The binder covers a mostly helical surface on a response regulator from an unclassified Rhodoferax, where nonpolar side chains lie beside loops carrying polar and charged groups. The target sequence may be just one domain of the protein.

Target: MTLKVLIVDDSELIRASLASLLEPIQSIAVHTAATLAQALESVRRGLATLLILDVHLPDGNAIQSIRTLKQLAPGMQIAMFTNDVNEFNRKKSLGAGADWFFDKSTEFEDLLDVVRKQAALSSTIPT

Starting design, a 64-residue minibinder: MKKKKEKVLTEYTLIYKDKNGNIYIMTFFAEVYEDSDDEEFKKSFLRLLLKFEKKFEEYLKKLQ

Predicted starting complex, target first:
């Protein structure tokens, strides 16, 4: 099984840099989206089993879309990855179905560890 | 200490457009070794980009 990661961030440079770190991981496929609309389309197409999701996107606040994303792909895991870290956003994101909530500036290595763990789990689980 | 790999000059650009239509451009350059085992550099570079994005956004808020 291949872990399908979708990186959703409005910065092309951040998307490319994060993708460059993830792509060497065995049993992984990496896709990107710059907007919430693009993320929803990619999820609808089955391009994600793990979503790395920024809160503030050009076309809206992604926290409000977490439930819709989970409904489109019920087994998909969501890791919030954002500069807008506060207890309200954390509680609202996790309560809506996000699996993790990470601070971009201080916790990106914790995010990398999650991706590696999920890729390893995906490679050992039969379809 | 001898360098065993080629250095490559890479250009990176961040573009921000505020709600008034003003465009802010930040360009920076990095010399990196071409090395498939350079994960620690990639992590350091991403860390820098993420901190810079945060500071850049904070600075732009002060201008408004």
């Amino acid at each position: 099984m291949t872990l399908k990661v979708l990186i959703v961030d409005d910065s092309e440079l951040i998307r490319a840099s994060l993708a460059s770190l993830l792509e060497p991981i065995q049993s992984i496929a990496v896709h990107t989206a710059a907007t919430l609309a693009q993320a929803l389309e990619s999820v609808r197409r089955g391009l994600a089993t793990l979503l790395i999701l920024d809160v503030h996107l050009p076309d809206g606040n992604a926290i409000q879309s977490i439930r819709t994303l989970k409904q489109l792909a019920p087994g998909m895991q969501i890791a919030m990855f954002t500069n807008d870290v506060n207890e309200f956003n954390r509680k609202k994101s996790l309560g809506a179905g996000a699996d993790w909530f990470f601070d971009k500036s201080t916790e990106f290595e914790d995010l990398l560890d999650v991706v590696r763990k999920q890729a390893a789990l995906s490679s050992t689980i039969p379809t | 200490m001898k360098k065993k790999k080629e250095k490559v000059l890479t250009e990176y650009t961040l573009i921000y457009k505020d709600k008034n239509g003003n465009i802010y451009i930040m360009t920076f350059f990095a010399e990196v070794y071409e090395d498939s085992d350079d994960e620690e550099f990639k992590k350091s570079f991403l860390r820098l980009l993420l901190k810079f994005e945060k500071k850049f956004e904070e600075y732009l808020k002060k201008l408004q």

All structures and effects on binding here are computed estimates, and none has been measured. Substitutions always refer to the binder, and each trial is compared with the working design, the best one up to that point.

How is predicted binding affected by E39W, E53F and K54Q? It falls sharply. On the binder's helix, E39 forms a salt bridge with target R116, E53 pairs with target K104 and hydrogen-bonds to target N83, and K54 rests against that same asparagine. The variant cannot be placed reliably. Losing both salt bridges may contribute, though no single substitution can be blamed.

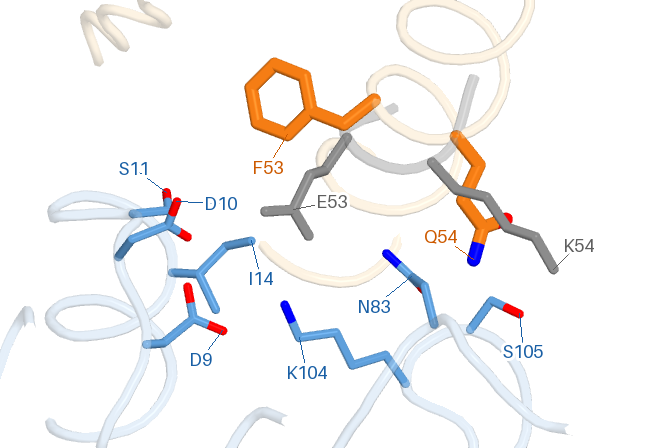
E53F and K54Q near target D10, N83 and K104, with old side chains gray, new ones orange and target residues blue. Each close-up shows one of several predicted models, with close polar atoms joined by dashes; only those that persist from model to model count as bonds in the text.

Do T13I and L63Q reduce predicted affinity? No, it stays about level. Position 13, on the binder's first strand, and position 63, at the end of its helix, make no consistent target contact before or after. Binder Y12 stops packing against target L13, apparently at little cost. The starting design stays in place.

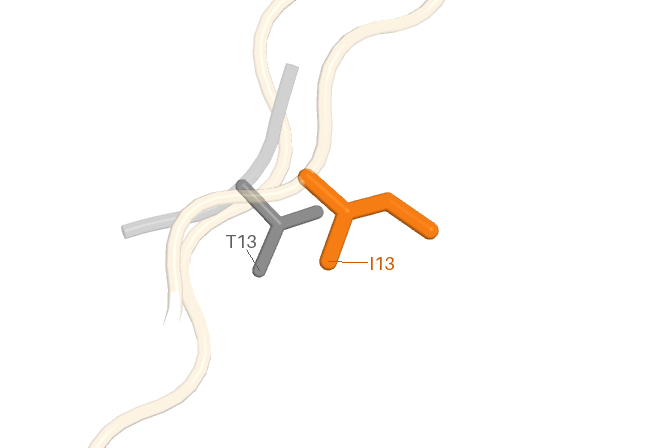
T13I, with no target residue close enough to draw.

What impact do F28A and L46H have on modelled binding strength? It decreases greatly. The helix residue L46 nestles among target L18, L21 and F108, a nonpolar setting that probably suits histidine poorly. F28, on the second strand, has no regular target contact, but shrinking it could unsettle the binder's fold. No dependable pose emerges.

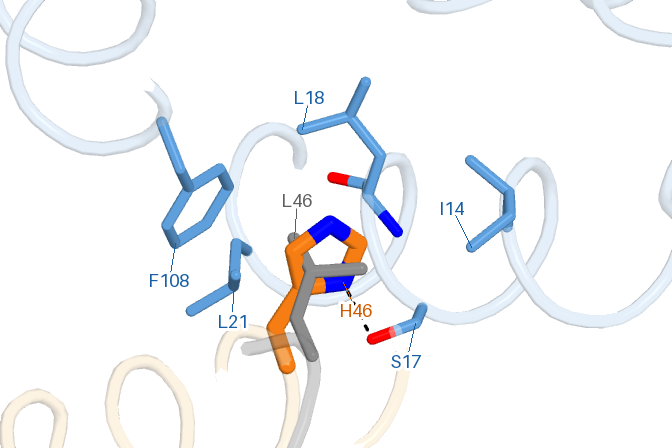
L46H beside target L18, L21 and F108.

If we introduce L14F, F28V and R47N, should we expect improvement? No, expect a decline. Binder R47 lies against target F108 and forms a salt bridge with target E109, and asparagine has neither its reach nor its charge. The two strand positions have no lasting target contacts to lose. With the variant's placement uncertain, the cause remains open.

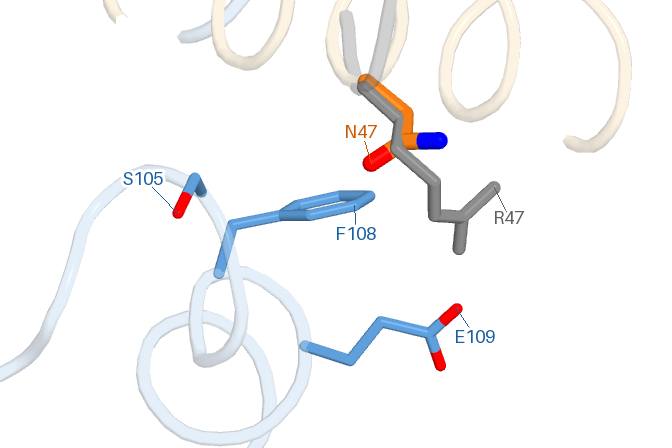
R47N near target S105, F108 and E109.

Does the Y12F, K43I and E53N variant retain, exceed or fall short of the working design's predicted binding? It falls short. Binder Y12 packs against target L13, and binder K43 against target L21, F108 and L112. Asparagine at 53 gives up the charge that pairs with target K104. The pose is too uncertain to show which change matters.

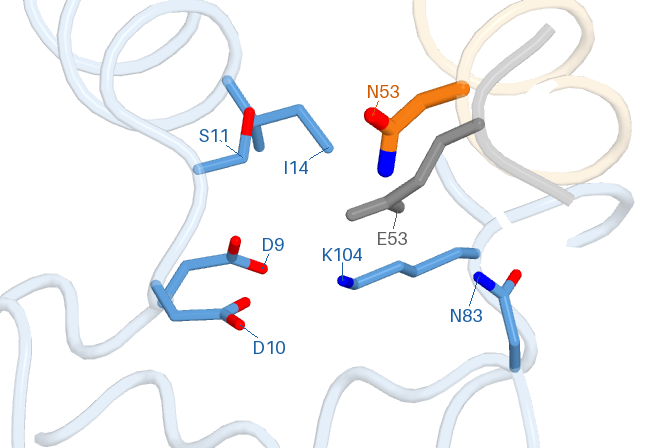
E53N near target D9, D10, N83 and K104.

Could L46I and E53H boost predicted affinity? No, they likely reduce it. Isoleucine keeps position 46 nonpolar but branches nearer the backbone, which might alter its fit against target L18, L21 and F108. Histidine cannot reproduce the salt bridge from binder E53 to target K104. Both explanations are tentative, since the variant finds no clear position.

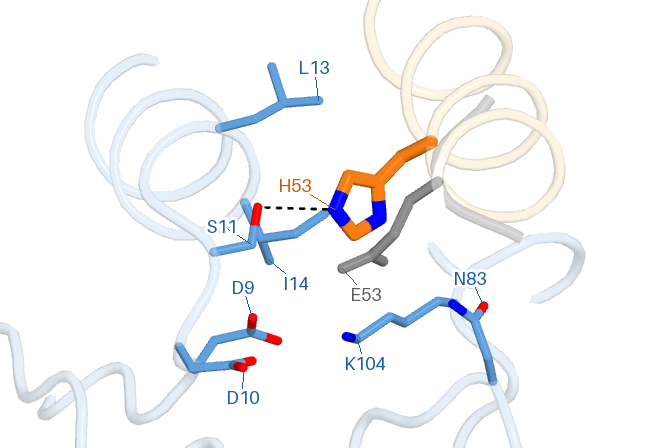
E53H near target I14, N83 and K104.

How do K43R, R47W and E53R affect computed binding? Very negatively, leaving no trustworthy pose. Arginine preserves the charge at 43, but tryptophan at 47 cannot form the salt bridge to target E109. Arginine at 53 might suit target D9 and D10, yet it would also put a positive charge beside target K104.

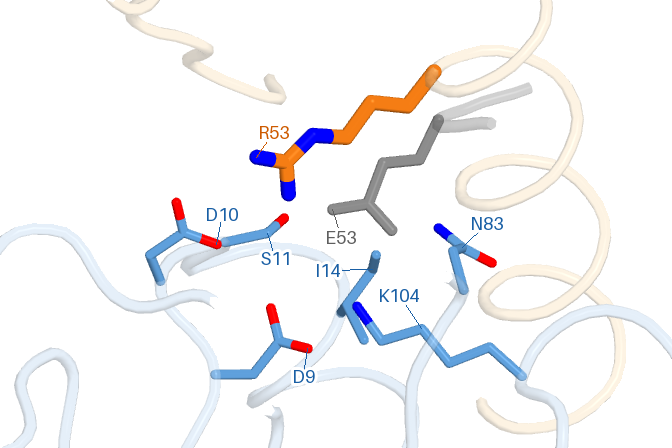
E53R, laid onto the earlier pose, near target D9, D10 and K104.

Do F28V, K42E and K43V reduce predicted affinity? Yes, by a lot. Binder K42 hydrogen-bonds to target S20 and lies along target L21, while binder K43 reaches across target L21, F108 and L112. Shorter side chains may cover this patch less well, and valine at 28 may weaken the fold. No reliable pose is available to test either idea.

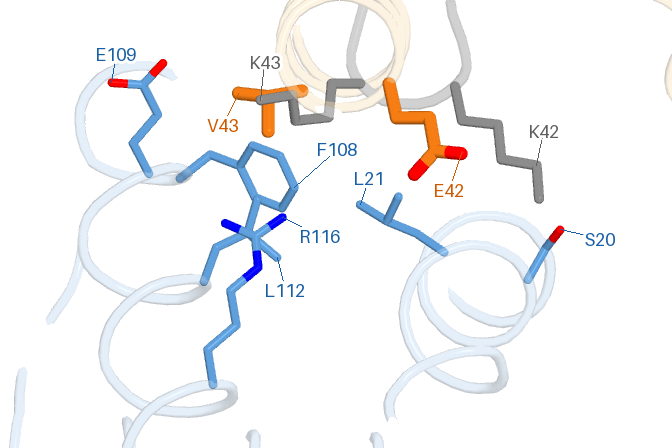
K42E and K43V near target S20, L21, F108 and L112.

What do L46P and K51R do to modelled binding strength? It drops steeply, and the binder's placement becomes uncertain. K51R is a conservative change at a helix position without a regular target contact. Proline is the likelier culprit, because it removes the leucine facing target L18, L21 and F108 and interrupts the helix's backbone hydrogen bonds.

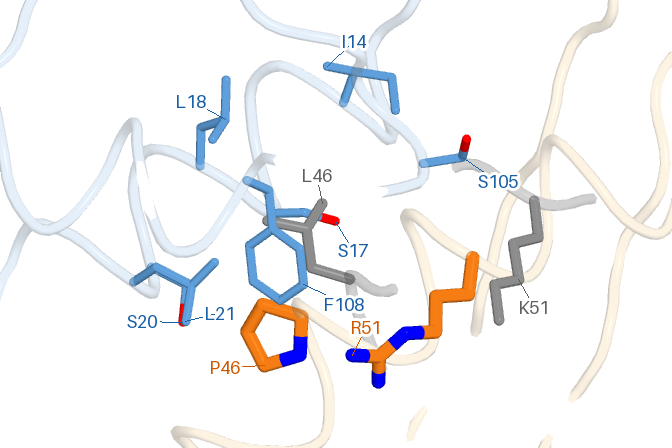
L46P and K51R, with target L18, L21 and F108.

If we introduce K43I and F45Y, should we expect improvement? Yes, improvement is expected. Binder I43 still packs against target L21 and F108, though not L112, and brings no charge to this nonpolar patch. Y45 rests on target S17, which the phenylalanine only grazes. Binder L49 also gains contact with target I14, while binder E53 comes near another acid, target D54. Either substitution may drive the gain, and both enter the working design.

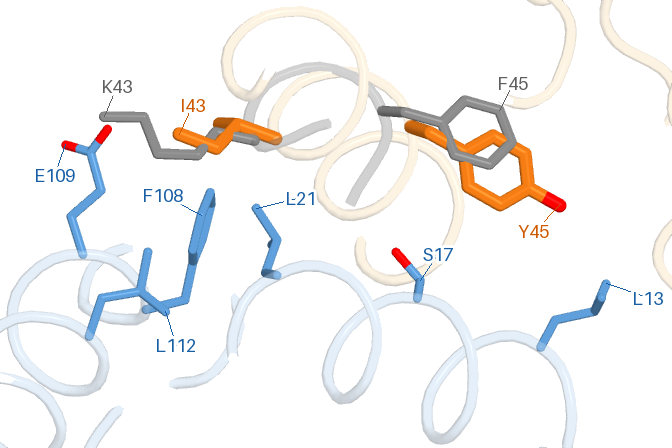
K43I and F45Y beside target S17, L21 and F108.

Does the L46W and L50W variant retain, exceed or fall short of the working design's predicted binding? It falls far short. Binder L46 sits against target S17, L18, L21 and F108, and binder L50 against target I14, F81, K104 and F108. Tryptophans are probably too bulky together for these close quarters, and no convincing pose remains.

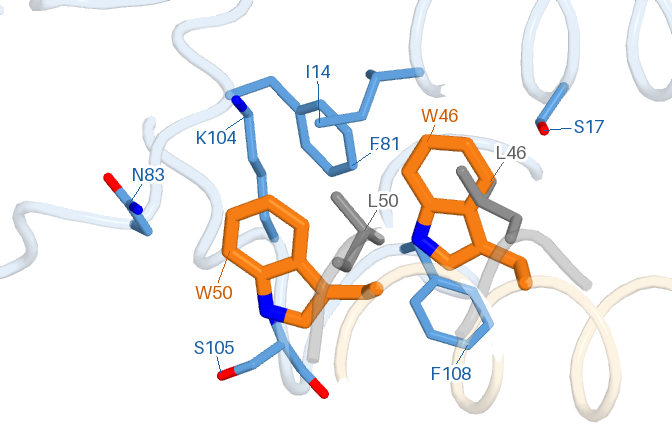
L46W and L50W near target I14, F81 and F108.

Could Y12F, E39Y and E53D boost predicted affinity? No, they likely reduce it greatly. Y12F removes the hydroxyl from a residue that now hydrogen-bonds to target S11, and E39Y gives up the salt bridge to target R116. E53D keeps a negative charge, on a shorter side chain, at a site near target D9, D10 and D54. The variant's pose is unresolved.

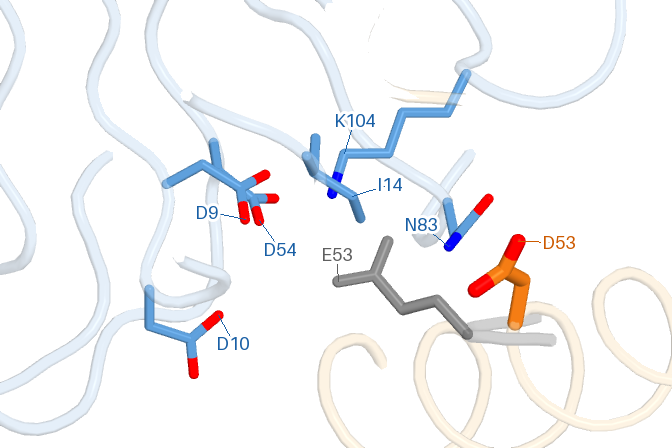
E53D, laid onto the earlier pose, near target D9, D10, D54 and K104.

How is predicted binding affected by just Y12F and E53D? Negatively, though less so than with E39Y added. Binder F12 loses the contacts with target S11 and L13. Binder D53 still pairs with target K104 and has a backbone hydrogen bond with target N83, but remains near the acids. Along the helix, Y45, L46 and R47 lose their packing on target S17, L21 and F108 respectively, suggesting a looser fit.

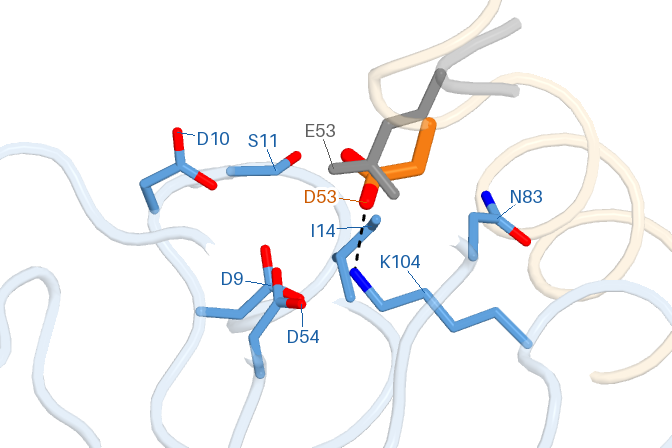
E53D among target D9, D10, D54, N83 and K104.

Do K5P and Y16K reduce predicted affinity? No, they raise it. On the first strand, Y16 has no stable target contact, whereas K16 forms a salt bridge with target D10. Loop position 5 has no regular contact as either residue. The new charge pair is the natural explanation, although the proline's effect is not separated from it. Both are carried forward.

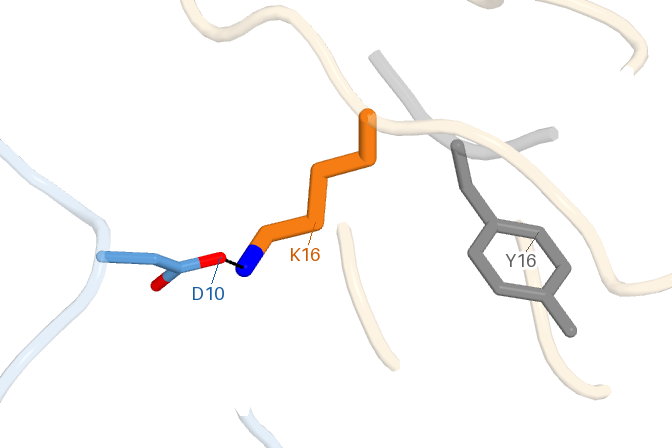
Y16K beside target D10.

What impact do I43L and L46V have on modelled binding strength? It is essentially unaffected. Binder L43 keeps target L21 and F108 but lets go of L112. Binder V46 keeps target L18 and F108, trading L21 for S17, and binder K54 gains packing against target S105. The patch seems to tolerate some reshuffling of aliphatic side chains. Neither substitution is kept.

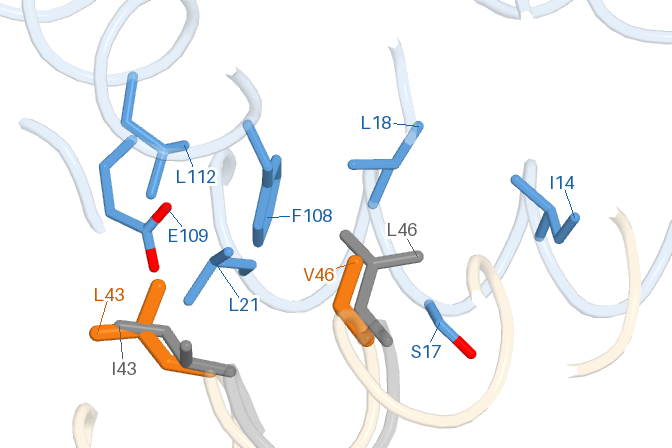
I43L and L46V near target S17, L18, L21 and F108.

If we introduce Y12F, E39Y and E53N, should we expect improvement? Yes, the prediction improves, and all three join the working design. Binder Y39 replaces the salt bridge to target R116 with a hydrogen bond and adds packing on target L21. Binder N53 keeps target I14 and gives up its bonds to target K104 and N83, but no longer sets a negative charge near target D9, D10 and D54. Binder F12 only brushes target L13, binder K54 loses a hydrogen bond to target S105, and binder E57 moves near target D10.

Relief of repulsion may outweigh these losses, since the similar trio with E53D fares badly. However, that trio lacks P5 and K16, and E53N also appears in an earlier losing variant, so its value may depend on its companions.

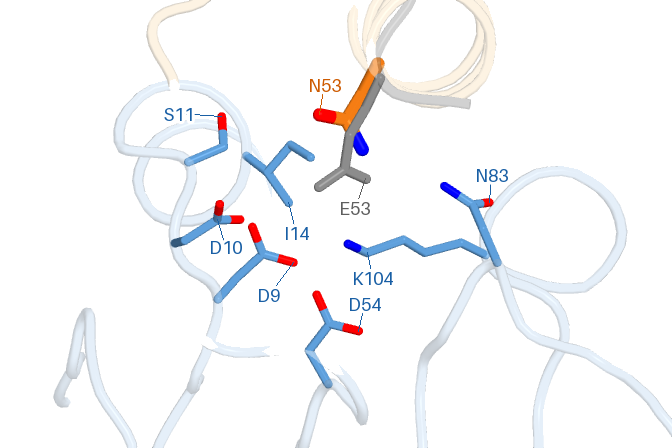
E53N among target D9, D10, I14, D54 and K104.

Does the F41Y and F52A variant retain, exceed or fall short of the working design's predicted binding? It falls short. Neither helix position has a persistent target contact before or after, so contacts do not explain the decline. Removing the ring at 52 may weaken the binder's own packing.

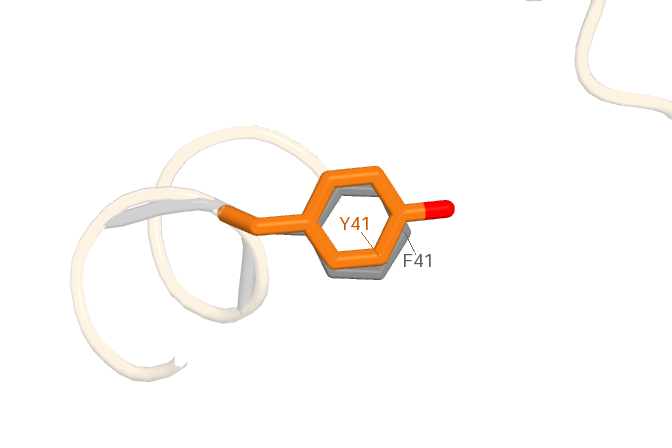
F41Y, with no target residue close enough to draw.

Could T13I, K17E and D35G boost predicted affinity? No, they likely cut it severely, and the pose becomes unreliable. Binder T13 only grazes target L13, while strand residue K17 and loop residue D35 have no regular target contacts. An added negative charge near the target's acidic loop, or a more flexible binder, could be responsible.

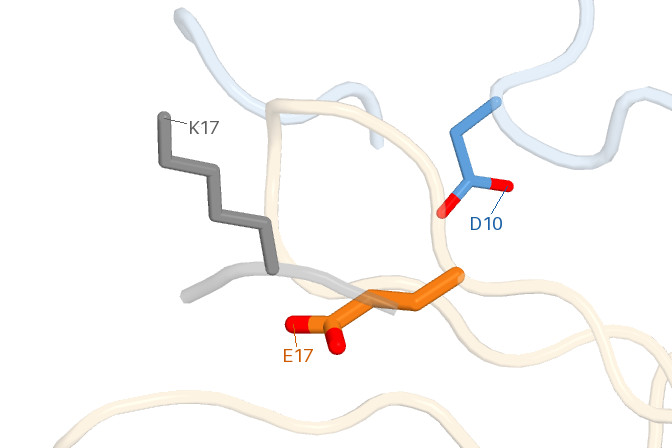
K17E, laid onto the earlier pose, with target D10.

How do T13I, F29E and L60V affect computed binding? Very negatively. None of the new side chains engages the target consistently, and binder L49 loses its packing on target I14. That hardly accounts for so large a drop. Replacing the second strand's F29 with a charged residue may disturb the fold that supports the helix.

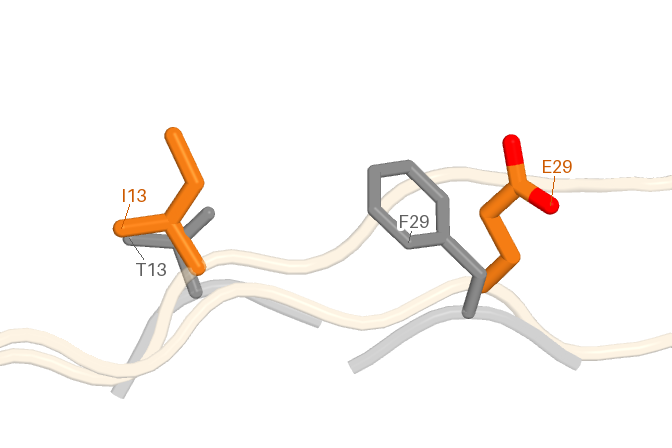
T13I and F29E, with no target residue close enough to draw.

The best design overall carries K5P, Y12F, Y16K, E39Y, K43I, F45Y and E53N. Its predicted binding is far better than the starting design's, and its interface is modelled with confidence.

Final design: MKKKPEKVLTEFTLIKKDKNGNIYIMTFFAEVYEDSDDYEFKISYLRLLLKFNKKFEEYLKKLQ

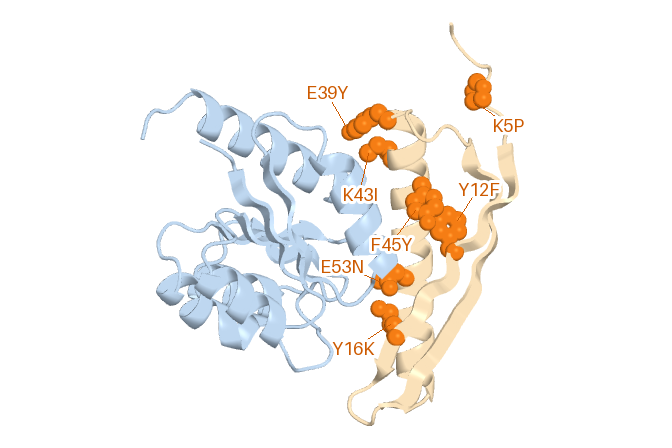
The final complex, with the target pale blue, the binder pale orange and side chains that differ from the start as orange spheres.

For this target, the predictions favor a helix presenting medium-sized aliphatic side chains. Binder I43 and L46 cover target L21 and F108, with L46 also reaching L18. Binder L49 covers target L13 and I14, and binder L50 sits against target I14, F81, K104 and F108. Around them, the best design uses long basic residues and tyrosines, pairing binder K42 with target S20, R47 with target E109, Y39 with target R116 and L21, and Y45 with target S17. Near the target's acidic loops, the predictions favor lysine at binder position 16 and, in that company, neutral asparagine at 53.

They disfavor variants with histidine or proline at 46, tryptophans at 46 and 50, or aspartate at 53. Variants replacing binder F28, F29 or F52 also fare worse, perhaps because those rings support the fold. Since the substitutions are all tested in groups, these preferences are best supported in the combinations described.